# Editing a nanobody against dihydroneopterin aldolase

The target is bacterial dihydroneopterin aldolase: MAGDVPRVASKLRRARLMSGALPGWITIRGLRCDGRQGVAAERRAQSSEYLVDISCHSDLSRAVALDDLAAAVDIAAIAATVRREMAARPRALVERMTADVARALFDSFAALDEVRVRVEKPHPDGLGAEAESVEIALTRDNAARGLS

The starting nanobody, numbered sequentially along its chain, is the first template: QVQLVESGGGLVQPGGSLRLSCAASGFPPGKYGSYLMGWFRQAPGQGLEAVAAIGGLGIITYYADSVKGRFTISRDNSKNTLYLQMNSLRAEDTAVYYCAAGAYLDDQLNGVQDYWGQGTLVTVSS

Computed backbone of the complex, before any changes:
């Protein structure tokens, strides 16, 4: 009757197999994401495609030792989180999009201690450039302090 | 050692409210806020159901469809606590409610939880 607690002991045993640290980066480049962005209200109402590069730092030792997706930071879940946050609401600034994505990664993945997020807007109006981009490097401690 | 302890369960009439709390201890300083926290429940004769989850920074929340609009999950990382405000309670909300901590939880409320509480009973009855 009182619930059988899911196999916490099994997870703890797996964690004990690897006590050392193996710091590493998980990287996705060129993730295609829809987003609504612009200082002008009519532009901010339109969805456009952005390219997002993501690098996430974590201890990879459990994933390497166990060779099991359950022990790893799931790359597909990272991509889904980034796409969801890019589409979550309109923003005036690409800087805000980029920061929001970085914070969502820390919010959703306990194993990450640093993220780097680069959001690229192709063919920005009025610049005569092929693209513009913003990149933010953020640690978990900095993300916890919040952005207003 | 990490411990999660739920409180706030009890007997309540349909339409009533309860607030559940979960006190976390044994995390290294500053590490409670890294974990996603969730509430799970198990009704008599039923499997475990994910109810709500909240990201480590408290930014993103998830709710099962059965509780959306009635339940609110929140956390206070300065006190290592998790809360579930339950309003407009119904008989089908009767269950043992568990607090849990995990490395991630997707928007389908799937995930593996590293730590579990012992549960607190909520009974909604006329």
């Amino acid at each position: 009757m009182a619930g059988d607690v899911p196999r916490v002991a099994s997870k703890l045993r797996r964690a004990r197999l690897m006590s050392g640290a193996l710091p590493g980066w998980i990287t996705i480049r060129g993730l295609r994401c829809d987003g609504r962005q612009g200082v002008a209200a009519e532009r901010r109402a339109q969805s456009s495609e952005y390219l997002v590069d993501i690098s996430c730092h974590s201890d990879l030792s459990r994933a390497v030792a166990l060779d099991d997706l359950a022990a790893a930071v799931d790359i597909a879940a990272i991509a889904a989180t980034v796409r969801r946050e890019m589409a979550a609401r309109p923003r005036a600034l690409v800087e805000r999009m980029t920061a929001d994505v970085a914070r969502a990664l820390f919010d959703s993945f306990a194993a990450l201690d640093e993220v780097r997020v680069r959001v690229e807007k192709p063919h920005p109006d009025g610049l005569g450039a092929e693209a513009e981009s913003v990149e933010i490097a953020l640690t978990r401690d900095n993300a916890a302090r919040g952005l207003s | 050692q990490v411990q999660l302890v739920e409180s706030g369960g009890g007997l309540v009439q349909p339409g009533g409210s309860l607030r559940l709390s979960c006190a976390a201890s044994g995390f290294p300083p500053g590490k409670y806020g890294s974990y996603l926290m969730g509430w799970f429940r198990q009704a008599p004769g039923q499997g475990l159901e994910a109810v709500a989850a909240i990201g480590g920074l408290g930014i993103i929340t998830y709710y099962a469809d059965s509780v959306k609009g009635r339940f609110t999950i929140s956390r206070d990382n300065s006190k290592n606590t998790l809360y579930l405000q339950m309003n407009s309670l119904r008989a089908e909300d009767t269950a043992v409610y568990y607090c849990a901590a995990g490395a991630y939880l997707d928007d389908q409320l799937n995930g593996v939880q590293d730590y579990w509480g012992q549960g607190t009973l909520v009974t909604v009855s006329s």

All structures and binding outcomes here are computed, not measured.

## 1. Gly58His

Q: The binder's Gly58, in CDR2, hydrogen-bonds through its backbone to target Asp107. Does Gly58His improve predicted binding?

A: No, it makes predicted binding far worse. The variant has no reliable pose. Glycine can adopt backbone angles that other residues resist, so histidine may distort the loop around Asp107.

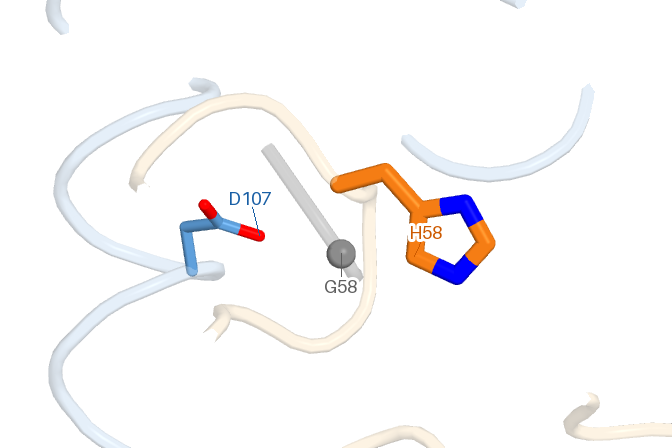
Gly58His near target Asp107, with the old residue gray, the new one orange and the target blue. Here and below, any dashes link polar atoms that lie close in one sampled model; the text follows the consensus of the predictions, so the two can differ.

## 2. Gly56Tyr

Q: Gly56 in CDR2 makes a backbone-to-backbone hydrogen bond with target Asp107. Is Gly56Tyr predicted to strengthen or weaken binding?

A: It is predicted to weaken it greatly. No convincing complex forms, probably because backbones this close leave little room for an aromatic ring.

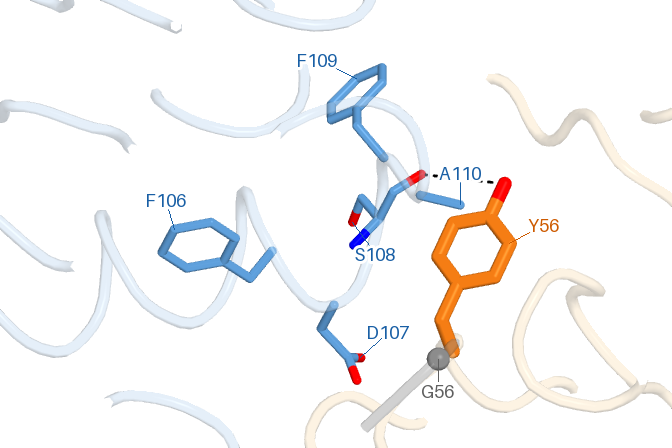
Gly56Tyr beside target residues Phe106 through Ala110.

## 3. Gly102Ala

Q: Gly102 in CDR3 only grazes target Ala110. Is Gly102Ala a gain, a loss or neutral for predicted binding?

A: A large loss. The binder's placement becomes uncertain. So faint a contact does not explain this, though CDR3 may need glycine here to take its shape.

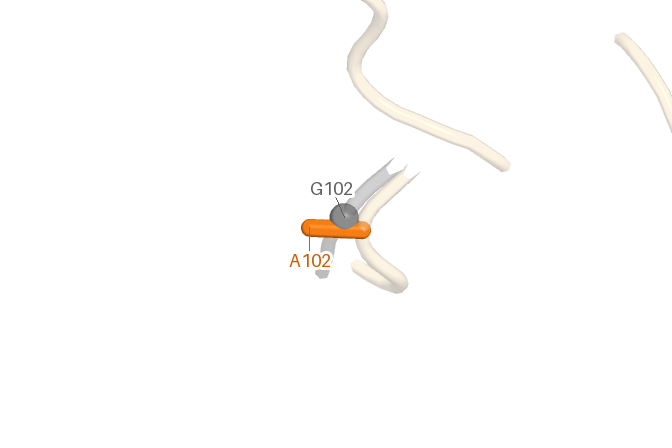
Gly102Ala, with the variant laid onto the template's pose.

## 4. Val112Asp

Q: Val112 in CDR3 has no lasting contact with the target. Which direction does predicted binding move with Val112Asp?

A: Sharply downward. The model finds no dependable pose, and valine's contacts offer no explanation. A negative charge in place of a hydrophobic side chain might unsettle CDR3.

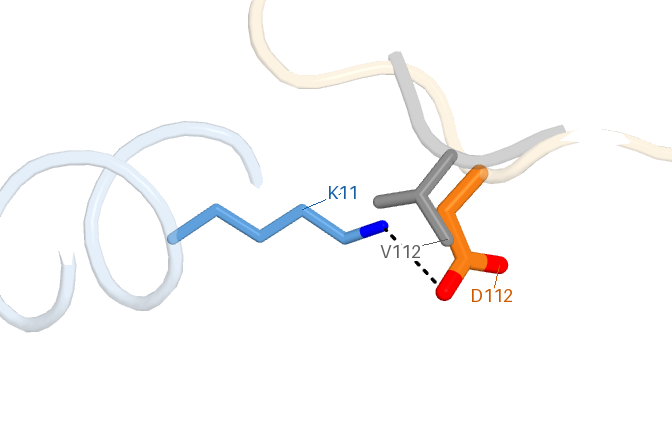
Val112Asp near target Lys11.

## 5. Ile60Ser and Val112Glu

Q: Ile60 in CDR2 hydrogen-bonds through its backbone to target Asp107, while the binder's Val112 has no regular partner on the target. Put plainly, is Ile60Ser with Val112Glu expected to help or harm binding?

A: It is expected to harm it badly. No clear binding arrangement emerges. Lost hydrophobic bulk in CDR2 or added charge in CDR3 could be responsible, and this variant cannot separate them.

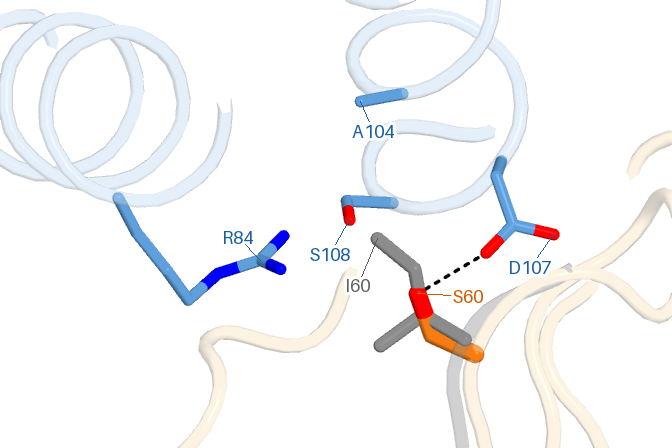
Ile60Ser among target Arg84, Ala104, Asp107 and Ser108.

## 6. Ile60Glu

Q: The template still has Ile60, with its backbone bond to target Asp107. Would you expect Ile60Glu to make a better or a worse binder in the model?

A: A much worse one. It has no settled pose, plausibly because glutamate brings a negative charge close to the target aspartate that the loop holds.

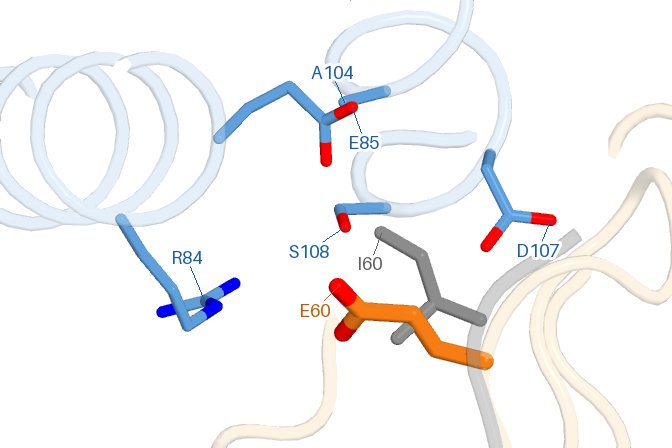
Ile60Glu among target Arg84, Glu85, Ala104, Asp107 and Ser108.

## 7. Ser34Thr and Ile59Val

Q: Ser34 in CDR1 rests against target Arg140. Ile59 in CDR2 lies against target Arg103 and Asp107, with a backbone hydrogen bond to the latter. Do Ser34Thr and Ile59Val together improve predicted binding?

A: No, they make it far worse. The model cannot place this variant reliably. Threonine's extra methyl group may crowd its neighbors, or the shorter valine may leave a gap, but neither edit is tested alone.

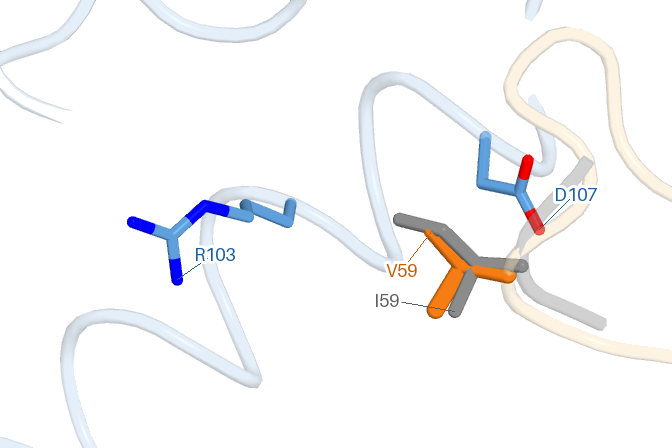
Ile59Val beside target Arg103 and Asp107.

## 8. Val112Glu

Q: The binder's Val112 does not consistently touch the target. Is Val112Glu alone predicted to strengthen or weaken binding?

A: It is predicted to weaken it. The pose is again uncertain. Both acidic replacements fare poorly here, which points toward charge. The loss is smaller than in variant 5, suggesting that Ile60Ser adds harm there.

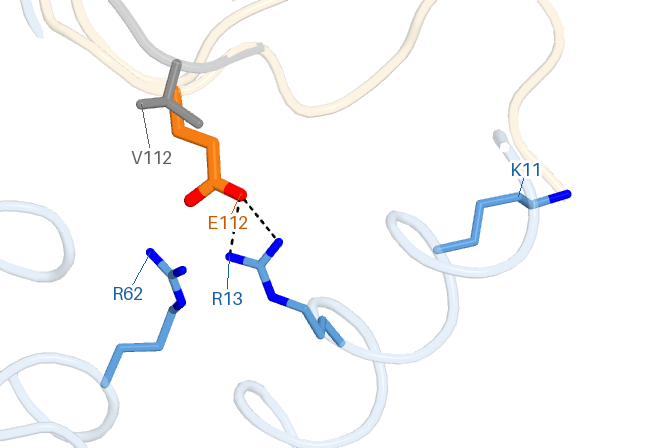
Val112Glu near target Lys11, Arg13 and Arg62.

## 9. Val112Gln

Q: Val112Gln puts an uncharged amide at the same CDR3 position, where valine has no firm target contact. Is this a predicted gain, a loss or neutral?

A: Neutral, and the template keeps valine. Gln112 brushes target Ala70, while framework Trp116 loses its packing against target Val5 and Pro6. Glutamine is about the size of glutamate, so negative charge is the likelier problem with the acidic edits.

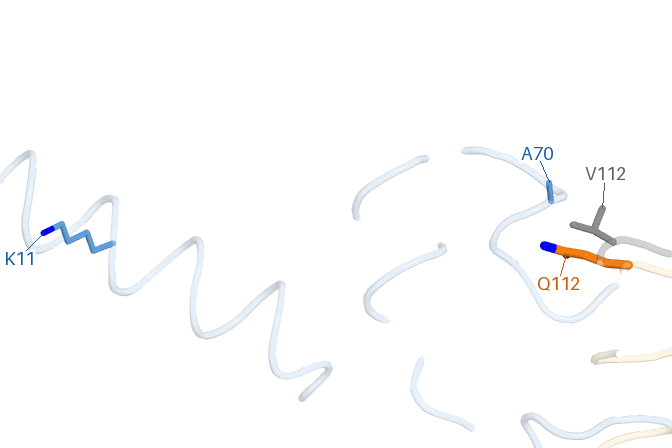
Val112Gln near target Lys11 and Ala70.

## 10. Ile59Leu and Ala103Val

Q: The binder's Ile59 contacts target Arg103 and Asp107, and its Ala103, in CDR3, shares a backbone hydrogen bond with target Ala110. Which direction does predicted binding move with Ile59Leu plus Ala103Val?

A: Downward. No trustworthy pose remains. Branched valine might obstruct the close approach of the two backbones, although this pair alone cannot show which edit matters.

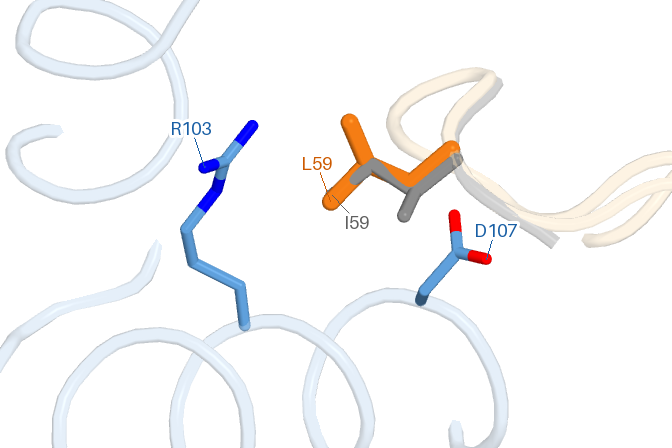
Ile59Leu beside target Arg103 and Asp107.

## 11. Leu36Gly

Q: Leu36 in CDR1 presses against target Ser108. Does Leu36Gly help or harm predicted binding?

A: It helps, and this variant becomes the template. Gly36 makes no stable target contact, but the binder shifts, and Leu105 in CDR3 gains a backbone-to-backbone hydrogen bond with Ser108. Framework Trp116 leaves target Val5 and Pro6. Removing leucine's bulk probably lets CDR3 approach the end of the target helix.

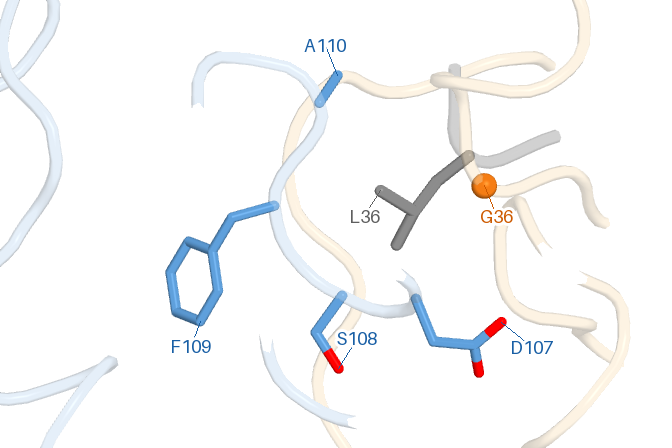
Leu36Gly beside target Asp107, Ser108, Phe109 and Ala110.

## 12. Tyr115Trp

Q: Tyr115 in CDR3 has no persistent contact with the target. Would you expect Tyr115Trp to make a better or a worse binder in the model?

A: A better one, and the edit joins Leu36Gly in the template. Trp115 also lacks a steady target partner. Elsewhere, the binder's Leu105 gains packing against target Ser108, while the binder's own Asp107 loses its packing and salt bridge with target Arg84. The benefit seems indirect, perhaps because the larger ring adjusts how CDR3 sits.

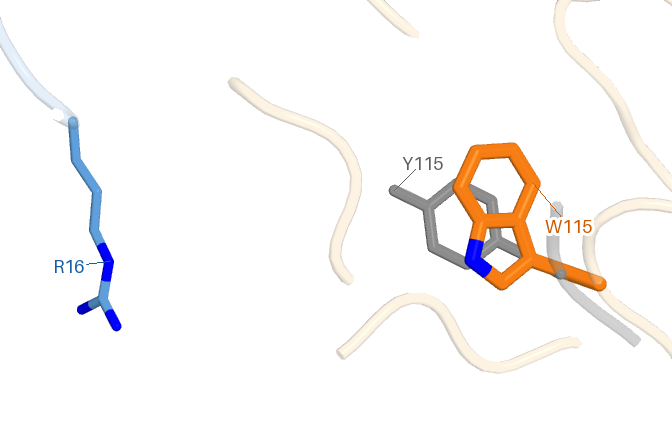
Tyr115Trp near target Arg16.

## 13. Gly36Pro and Tyr104Thr

Q: Gly36 in CDR1 has no firm hold on the target, while Tyr104 in CDR3 leans on target Ala77 and Phe109. Do Gly36Pro and Tyr104Thr together improve predicted binding?

A: Yes, and both enter the template. The pose shifts, with Pro36 meeting target Ser108 and Thr104 keeping Phe109 but giving up Ala77. Tyr62 in CDR2 now packs against target Arg84. Compact proline may restore contact without leucine's bulk, and threonine may ease the shift, but neither edit can take sole credit.

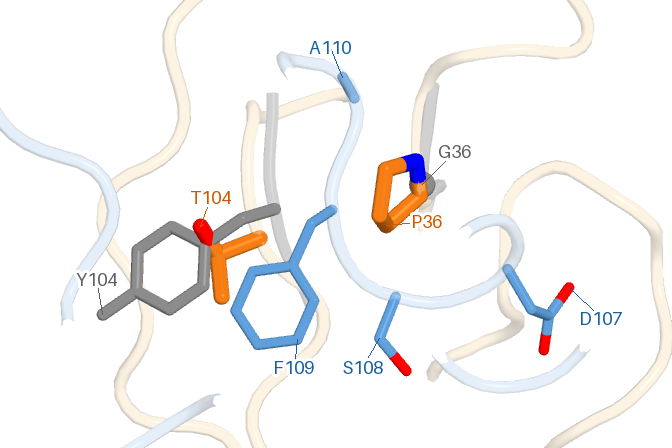
Gly36Pro and Tyr104Thr near target Asp107 through Ala110, with the old binder laid onto the new pose.

## 14. Ile60Thr and Leu105Met

Q: The binder's Ile60 now nestles against target Ala104 and Asp107, keeping its backbone bond to the latter. Its Leu105 both touches and backbone-bonds to target Ser108. Is Ile60Thr with Leu105Met predicted to strengthen or weaken binding?

A: It is predicted to weaken it, so the template stands. Thr60 adds a hydrogen bond to target Asp107 but loses isoleucine's packing, whereas Met105 keeps leucine's contacts. The binder shifts, and its Tyr62 loses both packing and a hydrogen bond with target Arg84. A need for hydrophobic bulk at position 60 would fit variants 5 and 6 too, though methionine may contribute here.

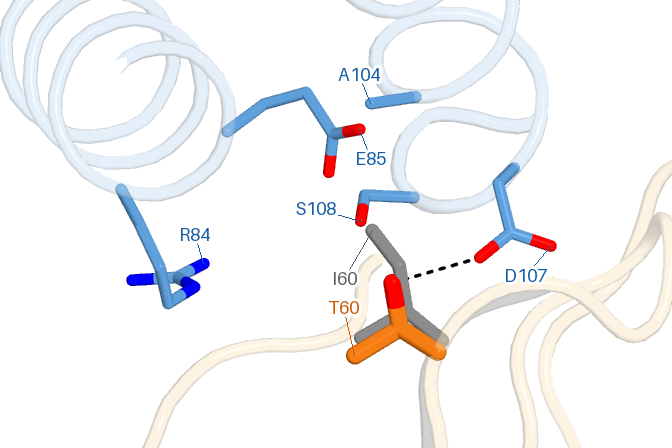
Ile60Thr among target Arg84, Glu85, Ala104, Asp107 and Ser108.

## 15. Ile59Leu

Q: Ile59 in CDR2 still sits against target Arg103 and Asp107, with its backbone bond intact. Is Ile59Leu alone a predicted gain, a loss or neutral?

A: Neutral, and the template keeps isoleucine. Leu59 makes the same contacts, although the binder's Tyr62 loses its packing against target Arg84. This tolerance casts suspicion on Ala103Val in variant 10, with the caution that the template differs.

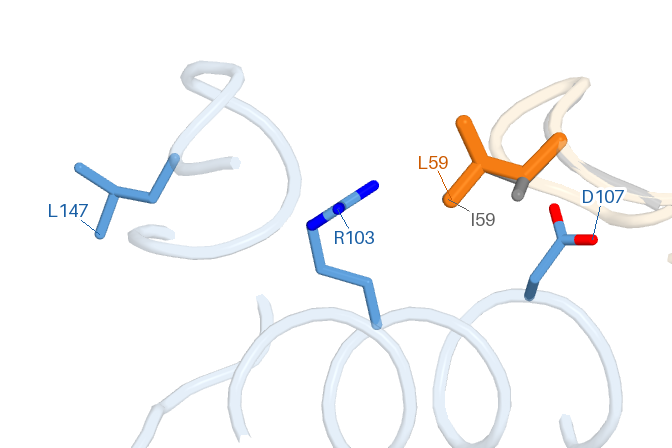
Ile59Leu beside target Arg103, Asp107 and Leu147.

## What the predictions favor

The best design is variant 13, which carries Leu36Pro, Tyr104Thr and Tyr115Trp relative to the start. Its predicted binding is far better than the starting nanobody's, and its interface is modelled with confidence.

Its sequence is: QVQLVESGGGLVQPGGSLRLSCAASGFPPGKYGSYPMGWFRQAPGQGLEAVAAIGGLGIITYYADSVKGRFTISRDNSKNTLYLQMNSLRAEDTAVYYCAAGATLDDQLNGVQDWWGQGTLVTVSS

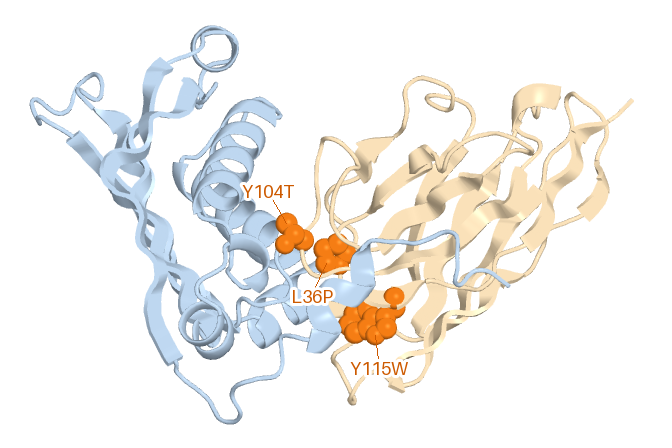
The final complex, with the target pale blue, the binder pale orange and side chains that differ from the start as orange spheres.

The predictions favor a CDR2 whose backbone, from position 56 to 60, hydrogen-bonds to Asp107 on the target helix. Glycine suits positions 56 and 58. Hydrophobic side chains supply the packing: Leu57 against target Phe106 and Ala144, isoleucine or leucine at 59 against target Arg103, and Ile60 against target Ala104.

CDR3 adds backbone bonds from Ala103 to target Ala110 and from Leu105 to target Ser108. Nearby, the model prefers a residue smaller than leucine at binder position 36, with Pro36 and Thr104 the best pairing tried. Tryptophan is favored at 115, apparently indirectly. Around this core, the binder's Tyr62 and Asp107 engage target Arg84, and its Ser34 meets target Arg140.

The predictions argue against enlarging binder Gly56, Gly58 or Gly102, putting a polar or charged residue at 60, or putting an acidic one at 112. Ser34Thr with Ile59Val is also disfavored, as is Ala103Val with Ile59Leu, though that evidence applies to each pair as a whole.